# Substitutions in a nanobody against an NAD(P)H-dependent FMN reductase

The target is an NAD(P)H-dependent FMN reductase from Actinomycetes.

Target sequence: MDDWPRMAIIVDGPDPAGRAVADWLADLACHRHGIEADLLDLGAAGLPEVADRHVPTPPAVRDLAPWLAVAAGFVVVVPPRSPASLENAVVWWGPGWRGKPVAFASPAPNPDRLPALRRLRDLFTAAHAVLVDEVVGFRDPRREERAARVLDELAALATGSSTQQRKE

Starting nanobody, numbered sequentially rather than by an antibody scheme: QVQLVESGGGLVQAGGSLRLSCAASGSISSIISMGWYRQAPGKERELVAAIFSRGDITYYADSVKGRFTISRDNAKNTVYLQMNSLKPEDTAVYYCAALGNYSAKFYWGQGTQVTVSS

Backbone model:
């Protein structure tokens, strides 16, 4: 079975603006690359707060991990407020993010200035994800042009990642 | 809320076949992925097979690939697991699971026992 390229779009909680961004990006990805992206609210996963590394992996983390592992790339919709539950989810899947392409979008007017974006970039970098630097601002007048570039880069990274054998 | 109703488990001889069914009801328009997990005594629950998204993207655990087939009847909102060439190692409680649209939280069935005798 080859699921490439399969993308996941991640939102945090019941933010209608974030969901609108996610819906818009899913539509654009479908039209541009013919990809049906999965939309996930990782904030709704009910993951416990990060505990000592000596605590056994919670069932919710274990159950969702294979589902995330089959995605070739991710777009994370960054809310204007702290996404503590999303940040927690990133920490719980730590090594599972390794080598995964991750891009960012936001409903906020100036997403590059969001403290939440900086924190998420730090967390994904610590998890060894491959970050797309350009962020898609939904309120940007050039959002379609910017999203197209970001999706193209994401797709290119996902192709390289999914076809490359991991060396032991 | 989504409710999952499982059927089809039982006792079968090694080499035999079983077909599990899982019917989803409730807020079913929100379901994007469905699948089967299993838990053997003394082991952690593991994903066996899944249908992701609304499309034909499937996953199979290595231990069941080629023997199990997952399929989906969208009209009935039902997922099936056809289990062929069953081995004693397949003995477990099998759980239907559904992942909703805009959710990373699974809905779970009650589980159905599959016992494969040698």
């Amino acid at each position: 079975m080859d699921d490439w390229p399969r993308m996941a779009i991640i939102v945090d909680g019941p933010d209608p603006a974030g969901r609108a961004v996610a819906d818009w990006l899913a539509d654009l990805a479908c039209h541009r690359h013919g990809i049906e992206a999965d939309l996930l609210d990782l904030g709704a996963a009910g993951l416990p707060e990060v505990a000592d590394r000596h605590v056994p992996t919670p069932p919710a983390v274990r159950d969702l991990a294979p589902w995330l592992a089959v995605a070739a790339g991710f777009v994370v919709v960054v809310p204007p407020r702290s996404p503590a539950s999303l940040e927690n989810a990133v920490v719980w899947w730590g090594p599972g993010w390794r080598g995964k392409p991750v891009a960012f979008a936001s409903p906020a007017p100036n997403p590059d200035r969001l403290p939440a974006l900086r924190r998420l970039r730090d967390l994904f970098t610590a998890a060894h994800a491959v970050l797309v630097d350009e962020v898609v601002g939904f309120r940007d007048p050039r959002r379609e042009e910017r999203a197209a570039r970001v999706l193209d880069e994401l797709a290119a990274l996902a192709t390289g990642s999914s076809t490359q054998q991991r060396k032991e | 809320q989504v409710q999952l109703v499982e059927s089809g488990g039982g006792l079968v001889q090694a080499g035999g076949s079983l077909r599990l069914s899982c019917a989803a009801s409730g807020s079913i328009s929100s379901i994007i992925s469905m699948g089967w997990y299993r838990q053997a005594p003394g082991k952690e629950r593991e994903l066996v097979a899944a249908i992701f998204s609304r499309g034909d993207i499937t996953y199979y655990a290595d231990s069941v690939k080629g023997r199990f087939t997952i399929s989906r009847d969208n009209a009935k909102n039902t997922v099936y697991l056809q289990m062929n060439s069953l081995k004693p190692e397949d003995t477990a409680v099998y759980y239907c699971a559904a992942l909703g649209n805009y959710s990373a939280k699974f809905y779970w069935g009650q589980g159905t026992q599959v016992t494969v005798s040698s």

All structures here are computed, and every statement about binding is a prediction drawn from a modelled interface, not a measurement.

## 1. F52A + F106L

The first round changes two nanobody phenylalanines: Phe52 in CDR2, which lies against target Arg6, Trp67 and Val70, and Phe106 in CDR3, which rests on the target's helical Asp63 and Leu64. Predicted affinity is far lower. The variant cannot be placed reliably, so its contacts are unknown. Removing both rings probably costs buried surface, though their separate effects are unresolved.

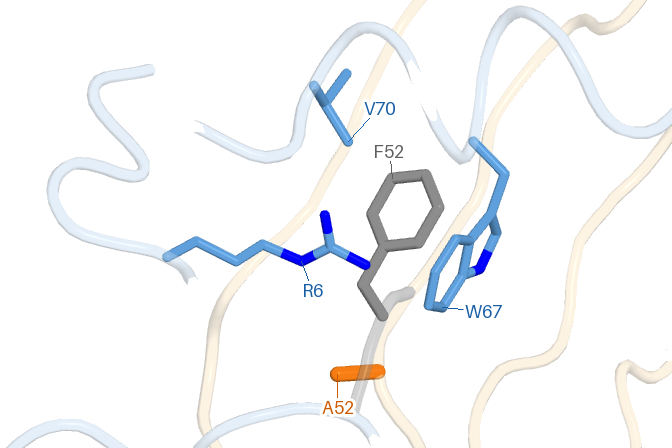
F52A overlaid on the earlier pose near Arg6, Trp67 and Val70, with the old side chain gray, the new one orange and target residues blue. In every panel, a dashed line is a polar contact in that particular model; the description keeps to bonds found in a majority of the models.

## 2. S103D + A104N

In CDR3, Ser103 grazes target Leu39, Leu40 and Asp41, while Ala104 sits against target Leu42 and Ala45. The pair is expected to reduce affinity, and no dependable complex emerges. The new aspartate may be repelled by target Asp41, or the polar asparagine may suit its nonpolar neighbours poorly.

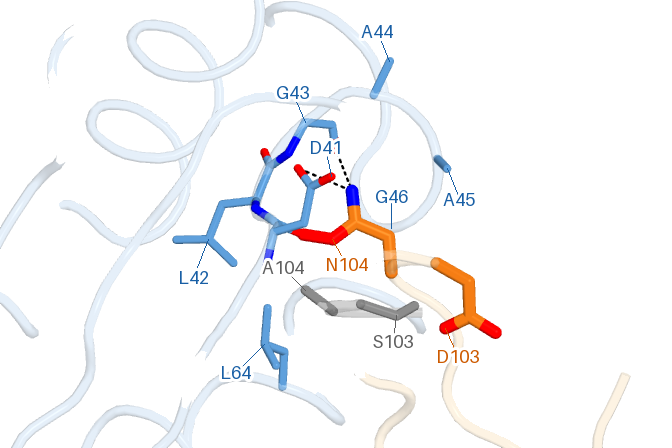
S103D + A104N beside target Asp41, Leu42 and Ala45.

## 3. Y102F + F106Q

Nanobody Tyr102, in CDR3, contacts target Val11, Arg19 and Leu39, hydrogen-bonds to Asp23 and pairs its backbone with that of Leu39. Phe106 covers target Asp63 and Leu64. This variant is predicted to bind much worse, and its position is uncertain. Losing the tyrosine hydroxyl and replacing a ring with a polar amide are both plausible causes.

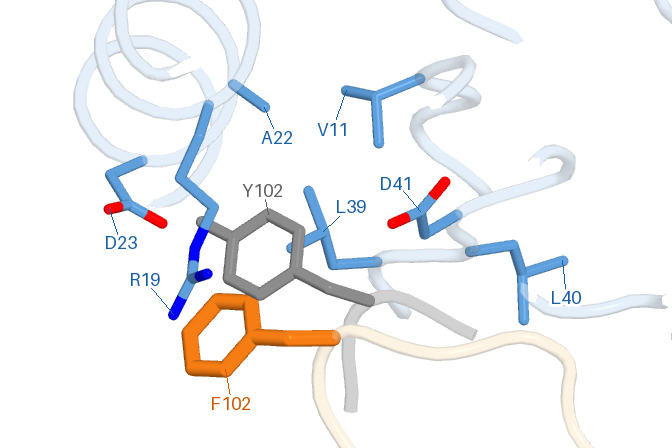
Y102F among target Val11, Arg19, Asp23 and Leu39.

## 4. F106D

Here Phe106, the nanobody's ring over target Asp63 and Leu64, is changed alone. The predicted effect is strongly negative, with no trustworthy binding geometry. Aspartate likely forfeits the nonpolar contact with Leu64 while bringing a negative charge close to Asp63.

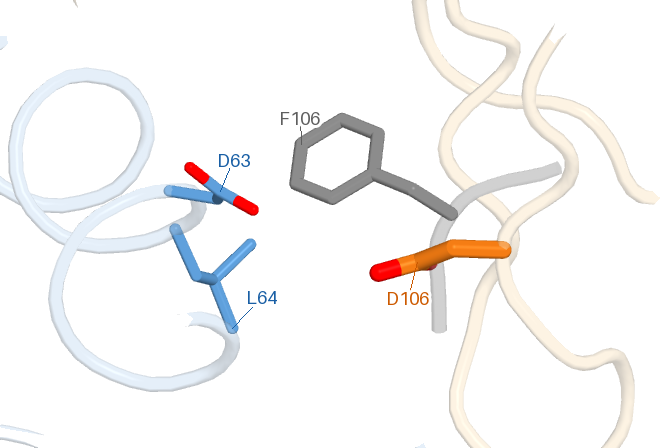
F106D overlaid on the earlier pose at target Asp63 and Leu64.

## 5. A104Q + F106Y

Nanobody Ala104, against target Leu42 and Ala45, becomes glutamine, and Phe106, against Asp63 and Leu64, gains a hydroxyl. Together they are predicted to be very harmful. The model does not settle on a pose. Either larger, more polar side chain could be hard to accommodate, so tyrosine cannot be blamed individually.

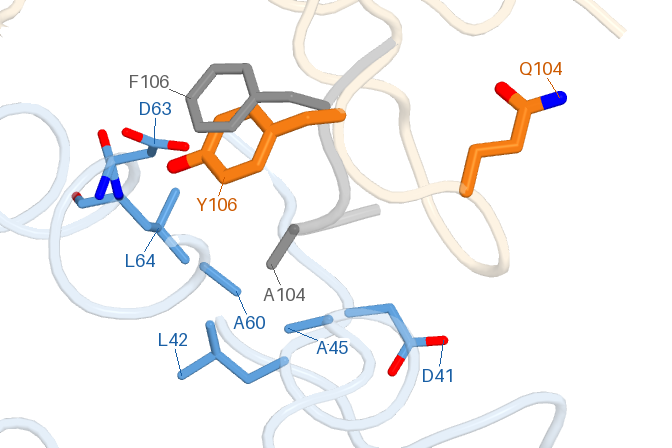
A104Q + F106Y overlaid on the earlier pose near target Leu42, Ala45, Asp63 and Leu64.

## 6. S103T + F106E

This round branches nanobody Ser103, which lightly meets target Leu39 to Asp41, and puts an acid in place of Phe106, over Asp63 and Leu64. Predicted affinity is much lower, and the docking is unreliable. By analogy with F106D, glutamate near target Asp63 could suffice to explain this, leaving threonine's effect unknown.

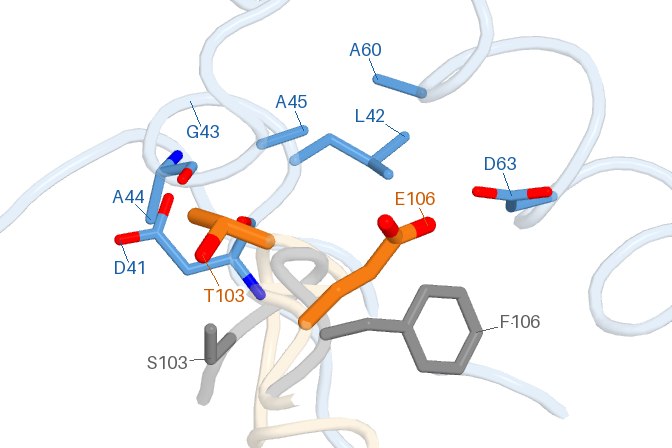
S103T + F106E overlaid on the earlier pose near target Asp41, Ala45 and Asp63.

## 7. F52Y + S103G

Nanobody Phe52, against target Arg6, Trp67 and Val70, acquires a hydroxyl, while Ser103, skimming Leu39 to Asp41, loses its side chain. The combination is predicted to be harmless but of no clear benefit, so the starting design remains the running best.

Tyr52 hydrogen-bonds to target Arg6 and keeps Trp67 but leaves Val70. Nanobody Gly103 and Asn101 form backbone hydrogen bonds with target Asp41, and Ala104 reaches target Leu40. Meanwhile, nanobody Ser33 loses its hydrogen bond to Trp67, and Tyr102 loses Val11 and its bond to Asp23. Gains and losses appear to cancel.

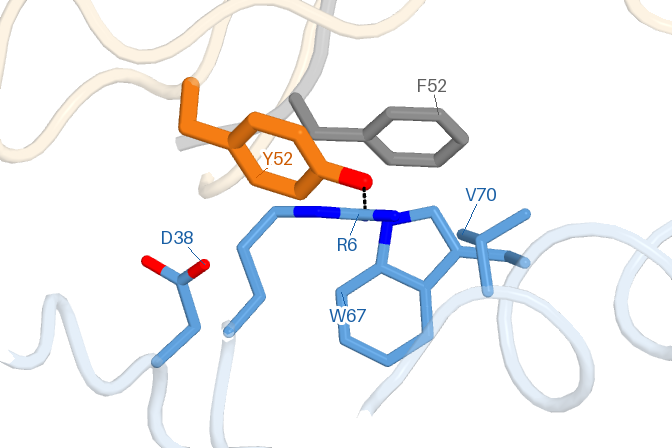
F52Y beside target Arg6, Asp38, Trp67 and Val70.

## 8. F52M + L99F

Both nanobody residues touch target Trp67: Phe52 also meets Arg6 and Val70, and Leu99, in CDR3, also meets Leu40. The substitutions are expected to reduce affinity sharply, and the resulting arrangement is too uncertain to interpret. Methionine may replace a flat ring poorly, or phenylalanine at 99 may crowd the tryptophan.

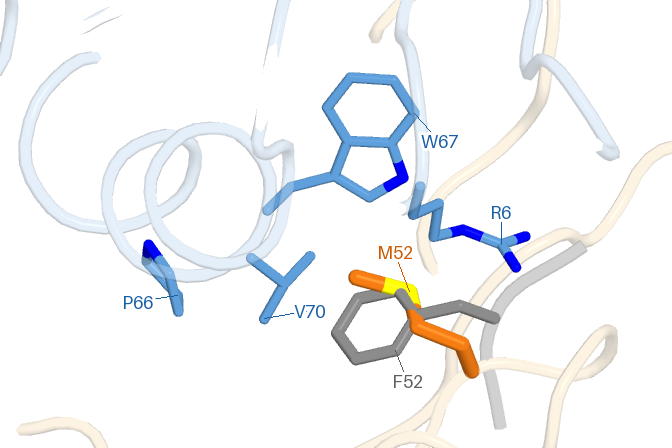
F52M near target Arg6, Trp67 and Val70.

## 9. Y102L + S103Y

Leucine replaces nanobody Tyr102, which contacts target Val11, Arg19 and Leu39 and bonds to Asp23. Tyrosine replaces Ser103, at the fringe of Leu39 to Asp41. The variant is predicted to bind worse and lacks a well-defined pose. Leucine cannot supply a side-chain hydrogen bond, and a ring one position along probably cannot stand in for the original.

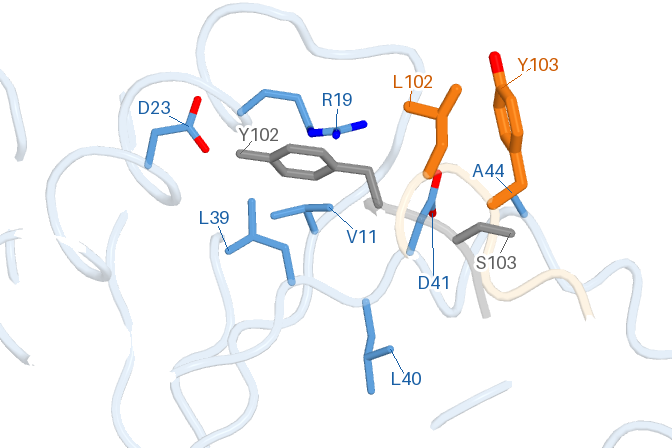
Y102L + S103Y near target Val11, Arg19, Asp23, Leu39 and Asp41.

## 10. K105L

Nanobody Lys105, in CDR3, makes only glancing contact with target Ala44. Leucine here is expected to enhance affinity greatly, and this variant becomes the running best.

Leu105 settles against target Ala45, which nanobody Ala104 relinquishes, and Ser103 gains a backbone hydrogen bond to target Asp41. Nanobody Ser33 loses its bond to Trp67. A nonpolar side chain likely suits this alanine-bearing helix better than a charged one, and may help seat the loop.

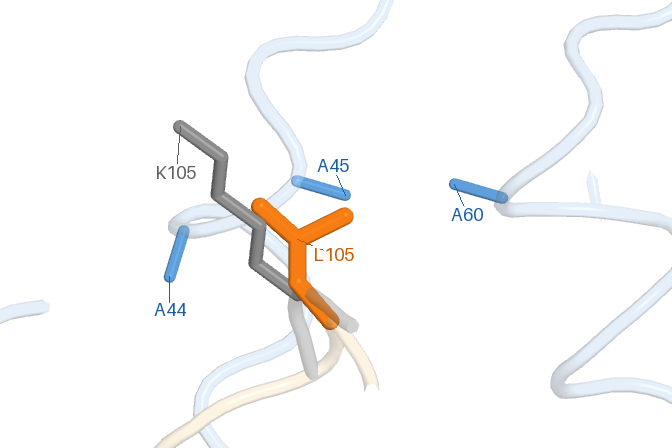
K105L beside target Ala44, Ala45 and Ala60.

## 11. I57W + S103V

In the running best, Ile57 of CDR2 lies against target Arg6 and Glu36, and Ser103 bonds through its backbone to Asp41. The predicted effect of replacing both is negative.

Trp57 keeps both neighbours and adds target Trp4, but Val103 loses the Asp41 bond and only brushes Ala44. Nanobody Tyr102 also loses contact with target Ala22 and a hydrogen bond to the Arg19 backbone. Disturbance of CDR3, perhaps by the branched valine, seems to outweigh the added aromatic contact.

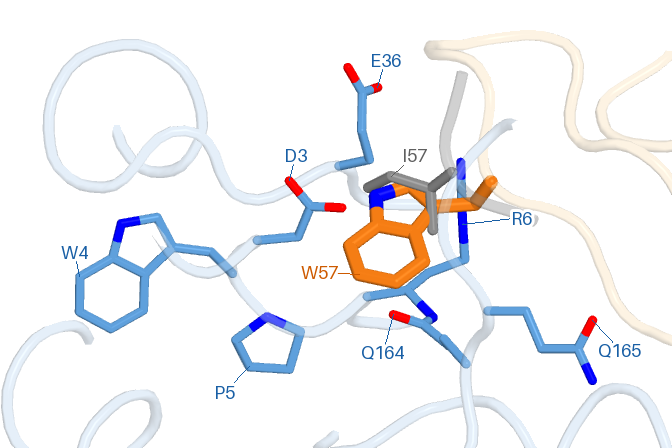
I57W near target Trp4, Arg6 and Glu36.

## 12. S33E + L99F

Ser33, in the nanobody's CDR1, touches target Trp67, and Leu99 now touches Leu64 and Trp67. The new variant is predicted to bind far worse, with no credible placement. Both variants containing L99F fare badly, which suggests crowding without isolating it. Glutamate might also be unwelcome beside the tryptophan and nearby target Asp38.

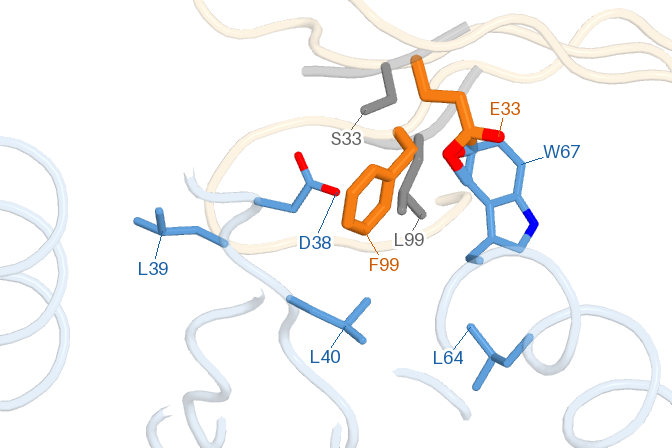
S33E + L99F near target Asp38, Leu40, Leu64 and Trp67.

## 13. R54G + G55S

In CDR2, Arg54 rests against target Glu36, which Gly55 scarcely reaches. This pair is predicted to be helpful and joins K105L in the running best.

Gly54 largely withdraws from Glu36, while Ser55 takes over that contact and hydrogen-bonds to target Arg6. The new bond may account for the gain, but glycine could also ease the turn or remove a positive charge near Arg6.

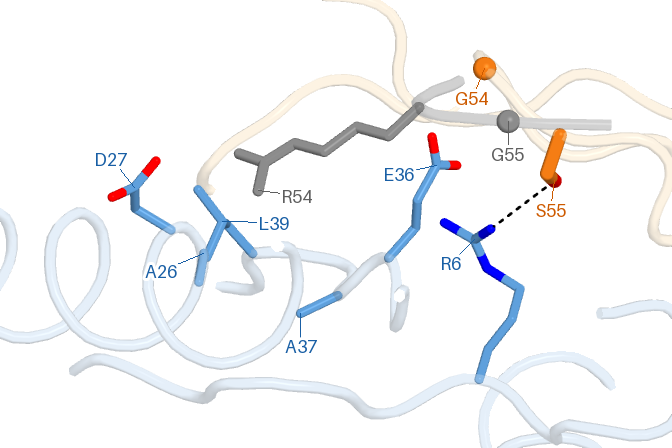
R54G + G55S beside target Arg6 and Glu36.

## 14. Y102F + A104M

Nanobody Tyr102 now contacts target Val11, Arg19, Ala22 and Leu39, with hydrogen bonds to Asp23 and the backbones of Arg19 and Leu39. Ala104 touches target Leu42. With both replaced, predicted affinity is far lower.

Phe102 stays near Val11, Arg19 and Leu39 and reaches Asp41, but loses Ala22 and all those hydrogen bonds. Met104 spreads across target Leu40, Asp41, Leu42, Ala45 and Leu64. Elsewhere, nanobody Phe52 gains Val70, while Leu47, Tyr59 and Asn101 lose Trp67, Val70 and Leu39, respectively. Broader contact apparently cannot repay the lost bonds, although methionine may itself displace the loop.

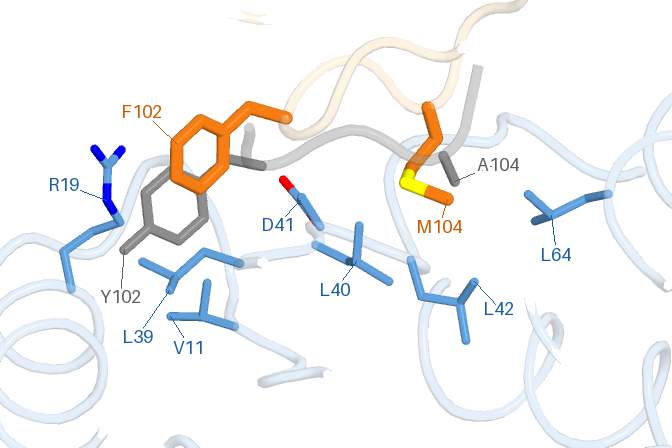
Y102F + A104M among target Val11, Arg19, Leu39, Asp41 and Leu42.

## 15. Y59M + G100L

Tyr59, in CDR2, lies against target Val70, and Gly100, in CDR3, just grazes target Leu39. The variant is predicted to bind better, and both substitutions are kept.

Met59 contacts Trp67 as well as Val70, suggesting that a flexible nonpolar chain fits this helix face well. Leu100 remains marginal to Leu39, so contacts do not explain any contribution it makes. Nanobody Tyr102 loses contact with target Ala22.

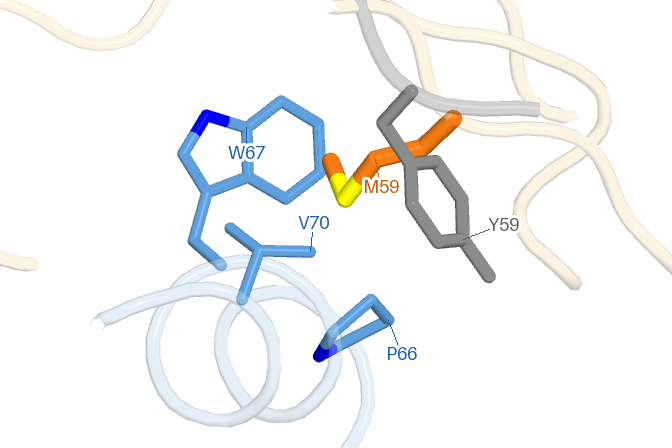
Y59M beside target Pro66, Trp67 and Val70.

## What the target wants from a binder

The best design overall carries R54G + G55S + Y59M + G100L + K105L. Its interface is modelled with confidence, and its predicted affinity is far higher than that of the starting nanobody.

Final sequence: QVQLVESGGGLVQAGGSLRLSCAASGSISSIISMGWYRQAPGKERELVAAIFSGSDITMYADSVKGRFTISRDNAKNTVYLQMNSLKPEDTAVYYCAALLNYSALFYWGQGTQVTVSS

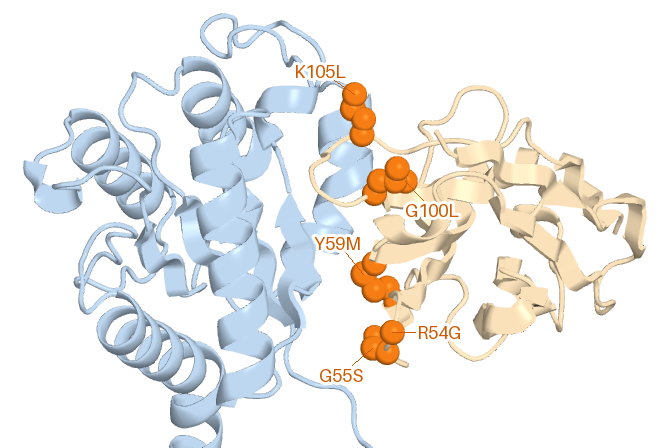
The final complex, with the target pale blue, the nanobody pale orange and substituted side chains as orange spheres.

The predictions favor nonpolar cover for the target helix bearing Leu64, Pro66, Trp67 and Val70. Nanobody Leu47, Ala50, Phe52, Met59, Leu99 and Phe106 supply it, and Ser33 again hydrogen-bonds to Trp67. Position 52 appears to need an aromatic ring, and every variant replacing Phe106 is predicted to bind much worse. Alongside, framework Glu44 and Arg45 form salt bridges with target Arg62 and Asp63, while Tyr37 and Trp108 also contact Asp63. These framework positions remain unvaried.

In CDR3, the predictions favor Tyr102, with its hydrogen bonds to target Asp23, Arg19 and Leu39, followed by small residues at 103 and 104 that leave the backbone free to pair with target Asp41. Leucine at 105, against target Ala45, gives the clearest single predicted gain. In CDR2, Gly54 and Ser55 are favored as a pair, although the Ser55 bond to target Arg6 is not evident in the final model.

The clearest thing to avoid is an acid at nanobody position 106, next to target Asp63. On the weaker evidence of paired substitutions, the predictions also disfavor removing the Tyr102 hydroxyl, losing the ring at 52, and enlarging positions 99, 103 or 104.